Designing a nanobody against a bacterial EAL domain

The starting design is a nanobody that sits against helices of its target, an EAL domain of the class I c-di-GMP phosphodiesterase family. No experiments lie behind this account; all structures and binding effects are computational predictions.

Target sequence: MSEFLNTAENISVYGFAASDLNKALQNNEFALHYQPQVSAKTGAMVGFEALIRWNHPMFGLIAPGDFIPLAEESGFILQMGDWVVKTACEQIKQWHLRFGKGLKVAVNLSIKQFSDQLLVENIKNALENTGLDPHYLELELTESVTGNMELIMNTVKKLKALGVGISIDDFGRGYSSLYFLKELEIDKLKLDRSFIIDIHKKKDQTIVQSMLLMAKGLKLEVVAEGIETKEQMEIFAKECDYLQGFYICKPLPKREIEKLLRKRVRAS

Starting nanobody: QVQLQESGGGLVQAGGSLRLSCAASGSILTINGITWYRQAPGKQREWVATMLGNGYTDYASSVEGRFTLSRDNAKNTVYLQMNSLKPEDTAVYYCNLEKSGRNYWGQGTQVTVSS

Here is the predicted structure of the unmutated complex.
């Protein structure tokens, strides 16, 4: 699951309340896992998507779909989101110091965070406090974001002014895809997983080709996410700039990523 | 341009403690980070610990819980407190400082832990 906004029906499995999330944060039960993104042309690692996980003392590892909807409904997503950005910036800067610069980190933003008047300032502080060059931080918005478009546009403009990257996740799934491209200053599109799964269908091939042509004309980079098979990788490596998915590497804890980074430095 | 001088190494018995210092010739208030590495004879250089400019620290699993980073901004010095030392900790210890996109290295200090 690369998108934390679309599994609300799972909340009832555990019966969590907002107070459980606050306790989890205070008890250091949240962690980030990192999923590598690779260049389609070279296969080289270019960065990571940071994905929150909850290490629950009773239930073990809980995926975002089982708690993010509660965080959004309760407003806790503001505190959680600030923690995610801070943690991701600290972690990627640590890796830059140990393994060299060049790797980016992408962090998901919830629509609820756009209503926080402190969002831009908190991201600015995370960058300044770590000394991370802003172009190594990318913020991912889902296409299904709804709300005040004027607020979204103004906030994205301020974020771009910091020097961070902006990408649209799950592109092609929502109702406002072209409107987003028209109105927002973005750098990258992430193709919705359904097009990756259905790439054998003629209709999906045609739609994907049209989206890629549009992205090229707008000078946007394209990520194919959810790559699960060698065939999918081979098809999308020809068409996209970057690839992500379990066939390449599943999301891993920081110490497992560090094993990959040691190998990368040794091979180069 | 920054010059670094490590000190505090020496011979110590297993279970003992040492405090290494990395003294910088200029202010450490504006650094991006300081990293300690070590290299034992015949082995590759190994990451030990890093402190970011904002004070965030991380440690290699082999030393976590035994080694602690600290800093004294007035003396432009970062410290590595090494407790519960083991013979496996024997190495030359180097500090690296990143400031303004440049890396600076000290000459190293020898730590020898006898059994």
């Amino acid at each position: 699951m690369s998108e934390f906004l679309n599994t609300a029906e799972n909340i009832s499995v555990y019966g969590f309340a907002a107070s459980d999330l606050n306790k989890a944060l205070q008890n250091n039960e949240f962690a980030l896992h990192y999923q590598p993104q690779v260049s389609a042309k070279t296969g080289a690692m270019v960065g990571f998507e940071a994905l929150i996980r909850w290490n629950h003392p009773m239930f073990g590892l809980i995926a975002p779909g089982d708690f993010i909807p509660l965080a959004e409904e309760s407003g806790f997503i503001l505190q959680m989101g600030d923690w995610v950005v801070k943690t991701a910036c600290e972690q990627i800067k640590q890796w830059h110091l140990r393994f060299g610069k060049g790797l980016k980190v992408a962090v998901n933003l919830s629509i609820k965070q756009f209503s926080d008047q402190l969002l831009v300032e908190n991201i600015k502080n995370a960058l300044e406090n770590t000394g991370l060059d802003p172009h190594y931080l990318e913020l991912e918005l889902t296409e299904s974001v709804t709300g005040n478009m004027e607020l979204i546009m103004n906030t994205v403009k301020k974020l771009k002014a910091l020097g961070v990257g902006i990408s649209i996740d799950d592109f092609g799934r929502g109702y406002s895809s072209l409107y987003f491209l028209k109105e927002l200053e973005i750098d990258k599109l992430k193709l919705d997983r359904s097009f990756i799964i259905d790439i054998h269908k003629k209709k999906d091939q045609t739609i994907v080709q049209s989206m890629l042509l549009m992205a090229k004309g707008l000078k946007l980079e394209v990520v194919a996410e959810g790559i699960e098979t060698k065939e999918q990788m081979e098809i999308f490596a020809k068409e996209c700039d970057y690839l992500q998915g379990f066939y390449i590497c599943k999301p891993l804890p920081k110490r497992e990523i560090e094993k990959l980074l040691r190998k990368r430095v040794r091979a180069s | 341009q920054v010059q670094l001088q490590e000190s505090g190494g020496g011979l110590v018995q297993a279970g003992g403690s040492l405090r290494l210092s990395c003294a910088a010739s200029g202010s450490i208030l504006t650094i991006n980070g300081i990293t300690w590495y070590r290299q034992a004879p015949g082995k590759q250089r190994e990451w030990v610990a890093t402190m970011l400019g904002n004070g965030y620290t991380d440690y290699a699993s082999s030393v976590e819980g035994r080694f602690t980073l600290s800093r004294d901004n007035a003396k432009n010095t970062v410290y590595l407190q090494m407790n519960s030392l083991k013979p496996e900790d024997t190495a030359v210890y180097y500090c690296n400082l990143e400031k303004s996109g440049r890396n600076y290295w000290g000459q190293g200090t020898q730590v020898t832990v006898s059994s």

Numbering runs sequentially along each chain, with no antibody scheme. In the binder's CDR2, Thr50, Leu52 and Tyr56 cover a target patch formed by Glu90, Lys93, Gln94 and Leu97, while Asn54 meets target Asn129. Binder Asp58 forms salt bridges with target Lys254 and Arg255, and the Tyr59 backbone hydrogen-bonds to that arginine. The binder's Asn32 and Glu98 meet target Lys93, and its framework residues Trp47 and Gln44 reach target Arg98 and Arg266, respectively.

Each trial swaps a binder residue in the incumbent, the best design so far, and is judged against it. A swap is carried forward only if it improves on the incumbent.

1. Q: Is Asn54Tyr predicted to enhance binding to the target? A: No, it greatly reduces predicted binding. Asn54, in CDR2, rests against target Asn129 and hydrogen-bonds to its backbone. With tyrosine, the binder has no reliable placement on the target, perhaps because the ring is too large for this spot.

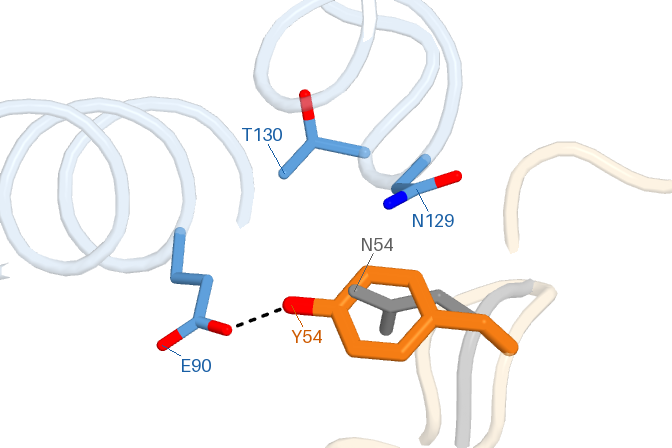
Asn54Tyr beside target Glu90, Asn129 and Thr130, with the old side chain gray, the new one orange and target residues blue. Only one of the repeated predictions is pictured each time, with dashes for its possible hydrogen bonds; the text follows the consensus of the predictions, so the two can differ.

2. Q: Does Leu52Trp favour modelled binding or disfavour it? A: It strongly disfavours it. Leu52 lies against target Glu90, Lys93, Gln94 and Leu97, where it can cover the nonpolar parts of their side chains. The tryptophan variant finds no dependable pose, which suggests a snug site with little room for a double ring.

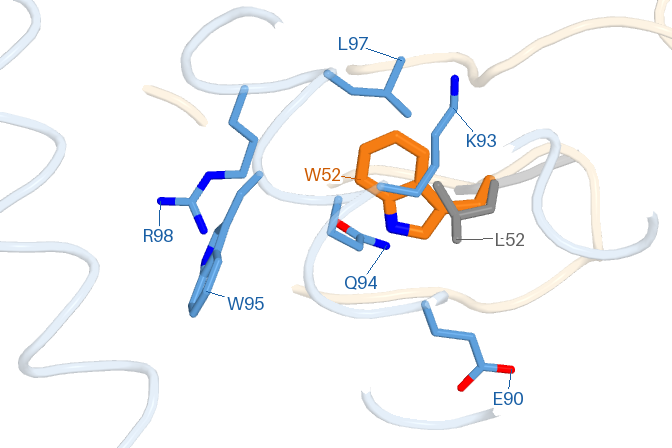
Leu52Trp, laid onto the earlier design's pose, with target Glu90, Lys93, Gln94 and Leu97.

3. Q: What does Leu52His do to the binder's predicted affinity? A: It lowers it sharply. Histidine is smaller than tryptophan, yet the complex again becomes uncertain. A flat, polar ring probably cannot reproduce leucine's branched, hydrophobic fit against the target helix.

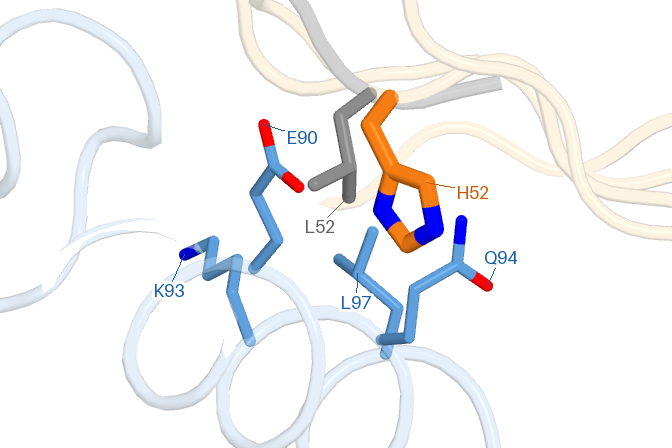
Leu52His, superimposed on the earlier design's pose, with target Glu90, Lys93, Gln94 and Leu97.

4. Q: Is Gly33Lys expected to enhance binding? A: No, a large loss is expected. Gly33, in CDR1, only grazes target Leu97, and lysine leaves the binder without a convincing pose. A long, charged side chain may crowd the interface, or the loop may need glycine's flexibility.

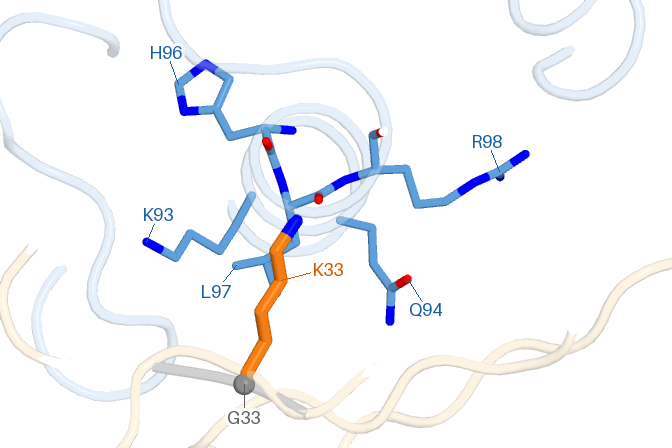
Gly33Lys, placed on the earlier design's pose, near target Lys93, Leu97 and Arg98.

5. Q: Does Asn54Met favour or disfavour predicted binding? A: It disfavours it heavily. Methionine is more flexible than tyrosine, but it too leaves the docking unresolved. Together, these swaps suggest that the spot beside target Asn129 suits a small polar residue better than a larger, more hydrophobic one.

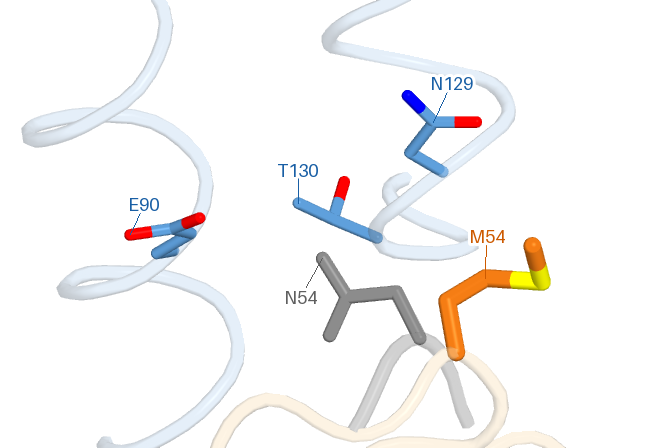
Asn54Met beside target Glu90, Asn129 and Thr130.

6. Q: What does Glu98Asp do to computed affinity? A: It raises it, and this variant becomes the incumbent. Binder Glu98, in CDR3, forms salt bridges with target Lys93 and Lys101 and touches Leu97. The shorter aspartate keeps only the Leu97 contact, while binder Trp47 gains packing against target Arg255. The salt bridges appear dispensable, and the shorter side chain may let the binder settle better elsewhere.

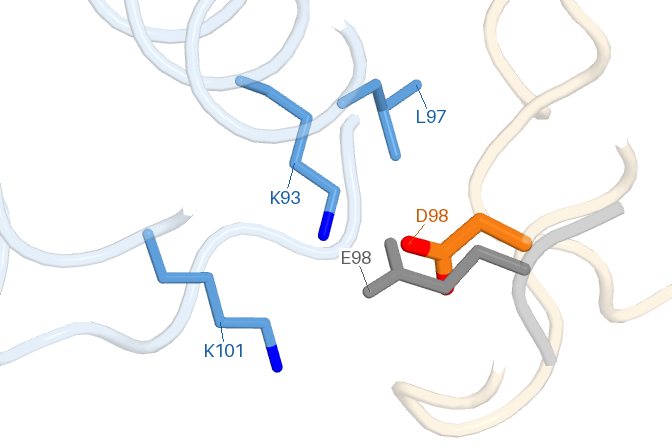
Glu98Asp with target Lys93, Leu97 and Lys101.

7. Q: Does Asn54Ser enhance modelled binding? A: Yes, it enhances it, and Ser54 joins Asp98 in the incumbent. Going into this trial, Asn54 hydrogen-bonds to target Glu90 and leans on Asn129. Serine gives up the Glu90 bond, stays against Asn129 and makes a backbone-to-backbone hydrogen bond with it. A smaller polar residue plausibly fits the loop more comfortably, in keeping with the tyrosine and methionine results.

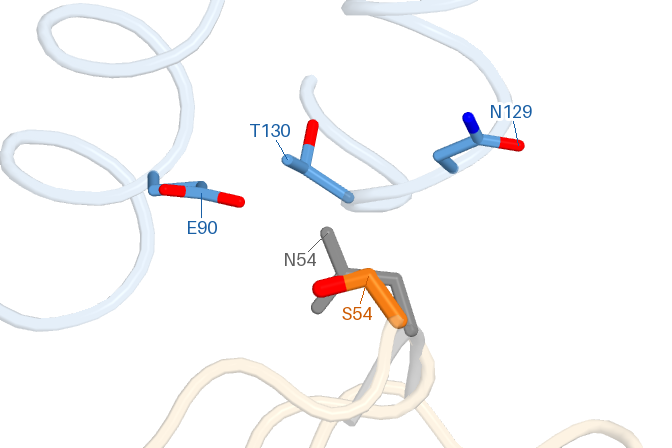
Asn54Ser beside target Glu90, Asn129 and Thr130.

8. Q: Does Asp98Arg favour predicted binding or disfavour it? A: It favours it, so arginine is carried forward. Aspartate simply rests on target Leu97, whereas arginine also hydrogen-bonds to that residue's backbone and reaches target Gly100. Elsewhere, binder Asp58 gains packing on target Gln94, and binder Asn32 loses its packing on target Lys93. The added contacts may help, and the charge reversal suggests that this position needs no acid despite the nearby target lysines.

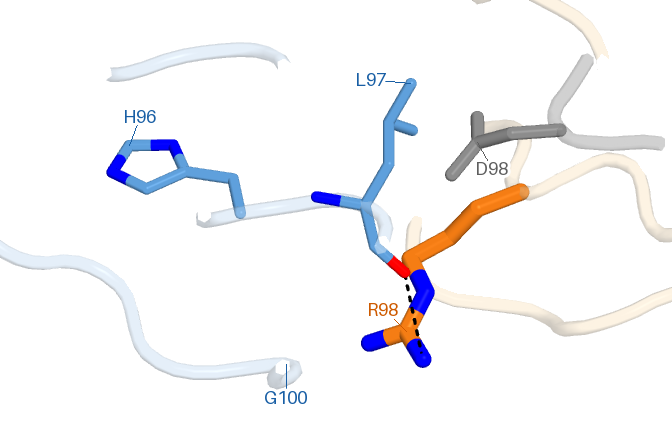
Asp98Arg with target His96, Leu97 and Gly100.

9. Q: What does Tyr56Pro do to expected affinity? A: It lowers it steeply. Tyr56, in CDR2, lies against target Glu90 and Gln94, and with proline no trustworthy pose emerges. Proline removes the broad aromatic surface and constrains the backbone, and either change could unsettle the loop.

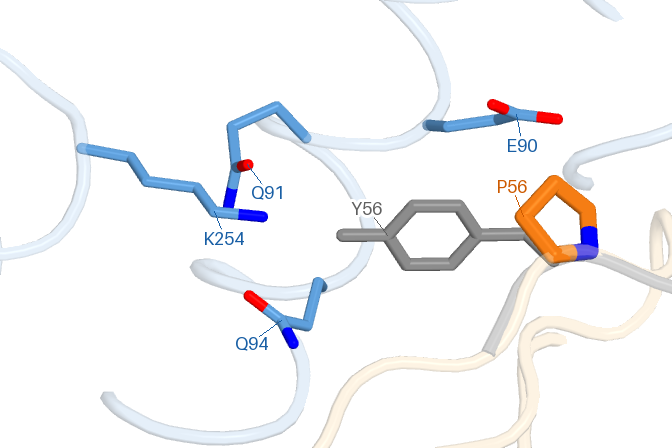
Tyr56Pro, laid onto the earlier design's pose, with target Glu90, Gln91, Gln94 and Lys254.

10. Q: Is Asn32Lys predicted to enhance binding? A: No, it reduces predicted binding. Asn32, in CDR1, now only brushes target Lys93 and Leu97, and lysine makes no lasting contact at all. Binder Trp47 also loses its packing on target Arg255, as does binder Asp58 on target Gln94. Repulsion from Lys93 may shift the binder slightly.

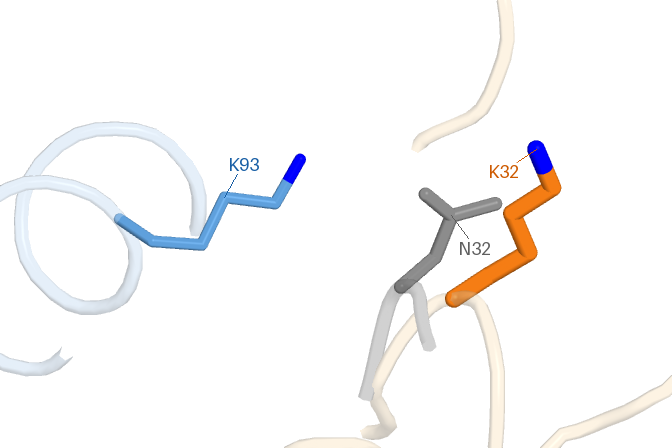
Asn32Lys near target Lys93.

11. Q: Does Tyr56His favour or disfavour computed binding? A: It disfavours it. Histidine keeps tyrosine's contacts with target Glu90 and Gln94 and adds hydrogen bonding to Gln94, which binder Leu52 now also presses against. However, binder Asp58 loses its hydrogen bond and packing with Gln94, and binder Trp47 comes off target Arg255. The local gains seem not to repay those losses.

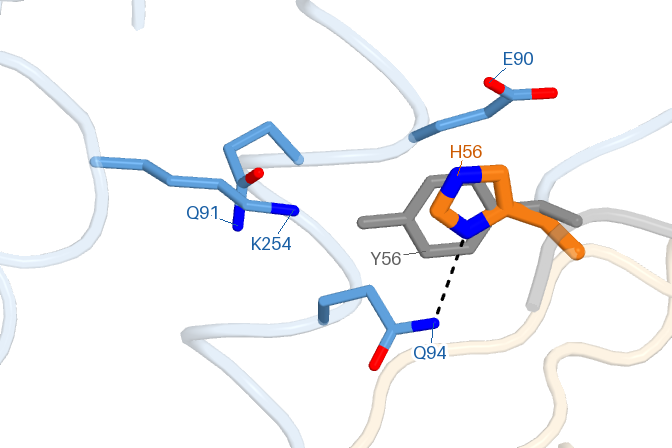
Tyr56His with target Glu90, Gln91, Gln94 and Lys254.

12. Q: What does Thr35Ser do to modelled affinity? A: It lowers it. Thr35, at the end of CDR1, lightly touches target Leu97 and Arg98, while serine skims only Arg98. Binder Trp47 again loses its packing on target Arg255. Threonine's extra methyl group may support the surrounding side chains, though such faint contacts leave the cause unclear.

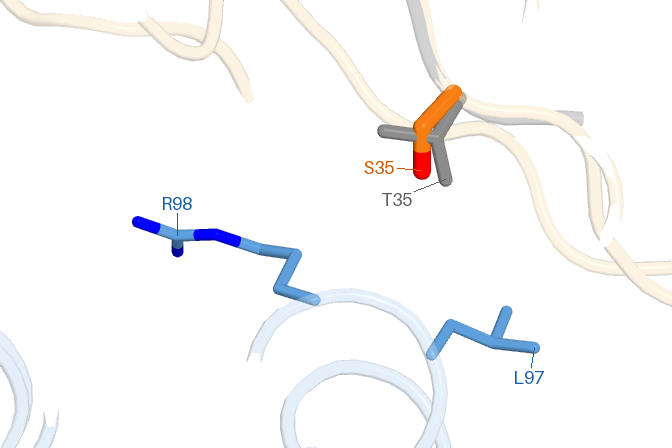
Thr35Ser near target Leu97 and Arg98.

13. Q: Is the binder's Arg98Ile swap expected to enhance binding? A: No, it is expected to reduce it. Isoleucine stays against target Leu97 but lacks arginine's hydrogen bond to that backbone and its contact with Gly100. Those losses need not be the cause: a branched, wholly nonpolar side chain may simply be a poor match for a spot flanked by target lysines.

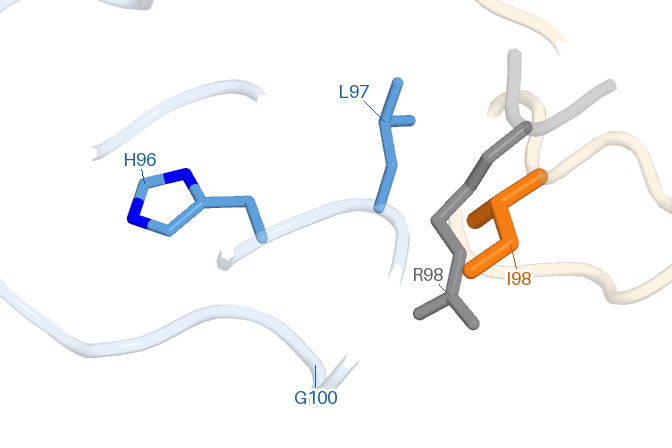
Binder Arg98Ile with target His96, Leu97 and Gly100.

14. Q: Does Tyr56Leu favour predicted binding or disfavour it? A: It strongly disfavours it. With leucine replacing the ring that covers target Glu90 and Gln94, the binder has no well-defined position. Histidine preserves a pose where leucine and proline do not, so a flat aromatic side chain appears to matter here.

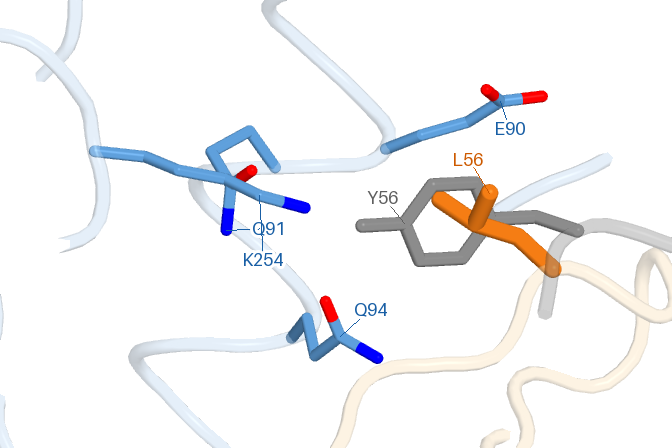
Tyr56Leu with target Glu90, Gln91, Gln94 and Lys254.

15. Q: What does the binder's Arg98Asn swap do to predicted affinity? A: It raises it, and Asn98 enters the incumbent. Like isoleucine, asparagine keeps only the packing on target Leu97. Binder Asn32 regains its packing on target Lys93, while binder Ser54 loses its backbone hydrogen bond with target Asn129. These contacts do not readily explain the gain. A compact, neutral amide may offer polarity without putting positive charge near the target's lysines.

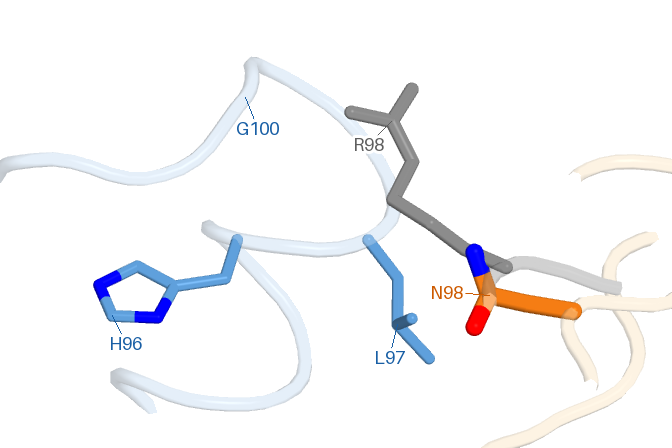
Binder Arg98Asn with target His96, Leu97 and Gly100.

16. Q: Does Asp58Tyr enhance computed binding? A: No, it reduces it severely. Asp58, in CDR2, forms salt bridges with target Lys254 and Arg255 and both touches and hydrogen-bonds to Gln94, although it sits near the like-charged Glu258. With tyrosine, no credible pose remains. Losing the charge pairing and adding bulk probably outweigh any relief from that repulsion.

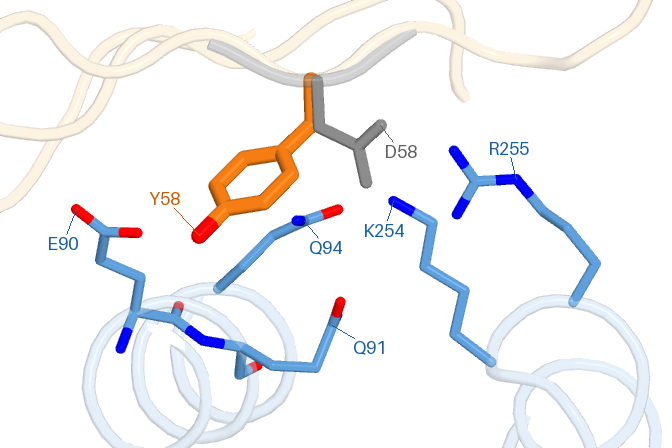
Asp58Tyr, laid onto the earlier design's pose, with target Gln94, Lys254 and Arg255.

The best design overall is the incumbent from trial 15, which differs from the start by Asn54Ser and Glu98Asn. Its interface is modelled with confidence, and its predicted binding is far better than the starting design's.

Final nanobody: QVQLQESGGGLVQAGGSLRLSCAASGSILTINGITWYRQAPGKQREWVATMLGSGYTDYASSVEGRFTLSRDNAKNTVYLQMNSLKPEDTAVYYCNLNKSGRNYWGQGTQVTVSS

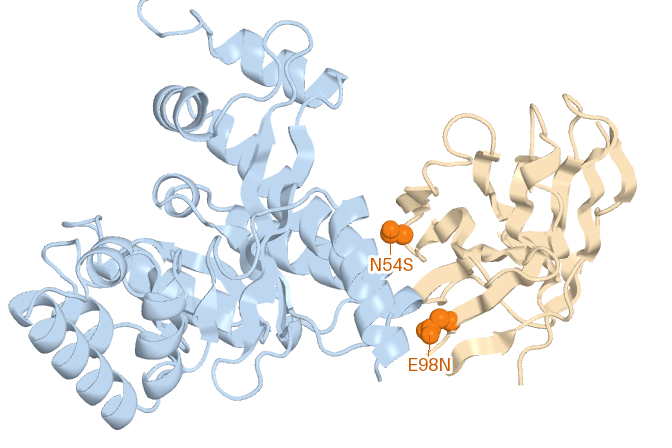
The whole final complex, with the target pale blue, the binder pale orange and the side chains that differ from the start as orange spheres.

For this target, the predictions favour an interface carried largely by the binder's CDR2. They prefer aliphatic Leu52 against target Glu90 and Lys93, small polar Ser54 beside target Asn129, aromatic Tyr56 over target Glu90, and acidic Asp58 facing target Lys254 and Arg255. At binder position 98, beside target Leu97, a compact neutral polar side chain does best, with no salt bridge needed. Binder Trp47 is never swapped, but its packing on target Arg255 appears with one improvement and disappears in several setbacks, so it looks worth preserving.

On the binder, the predictions weigh against rings at 52, larger hydrophobic residues at 54, loss of the tyrosine at 56 or the aspartate at 58, and isoleucine at 98. In CDR1, they favour keeping Thr35 and avoiding lysine at 32 and 33. Overall, they reward side chains that fit their space and preserve neighbouring contacts more consistently than they reward extra hydrogen bonds or salt bridges.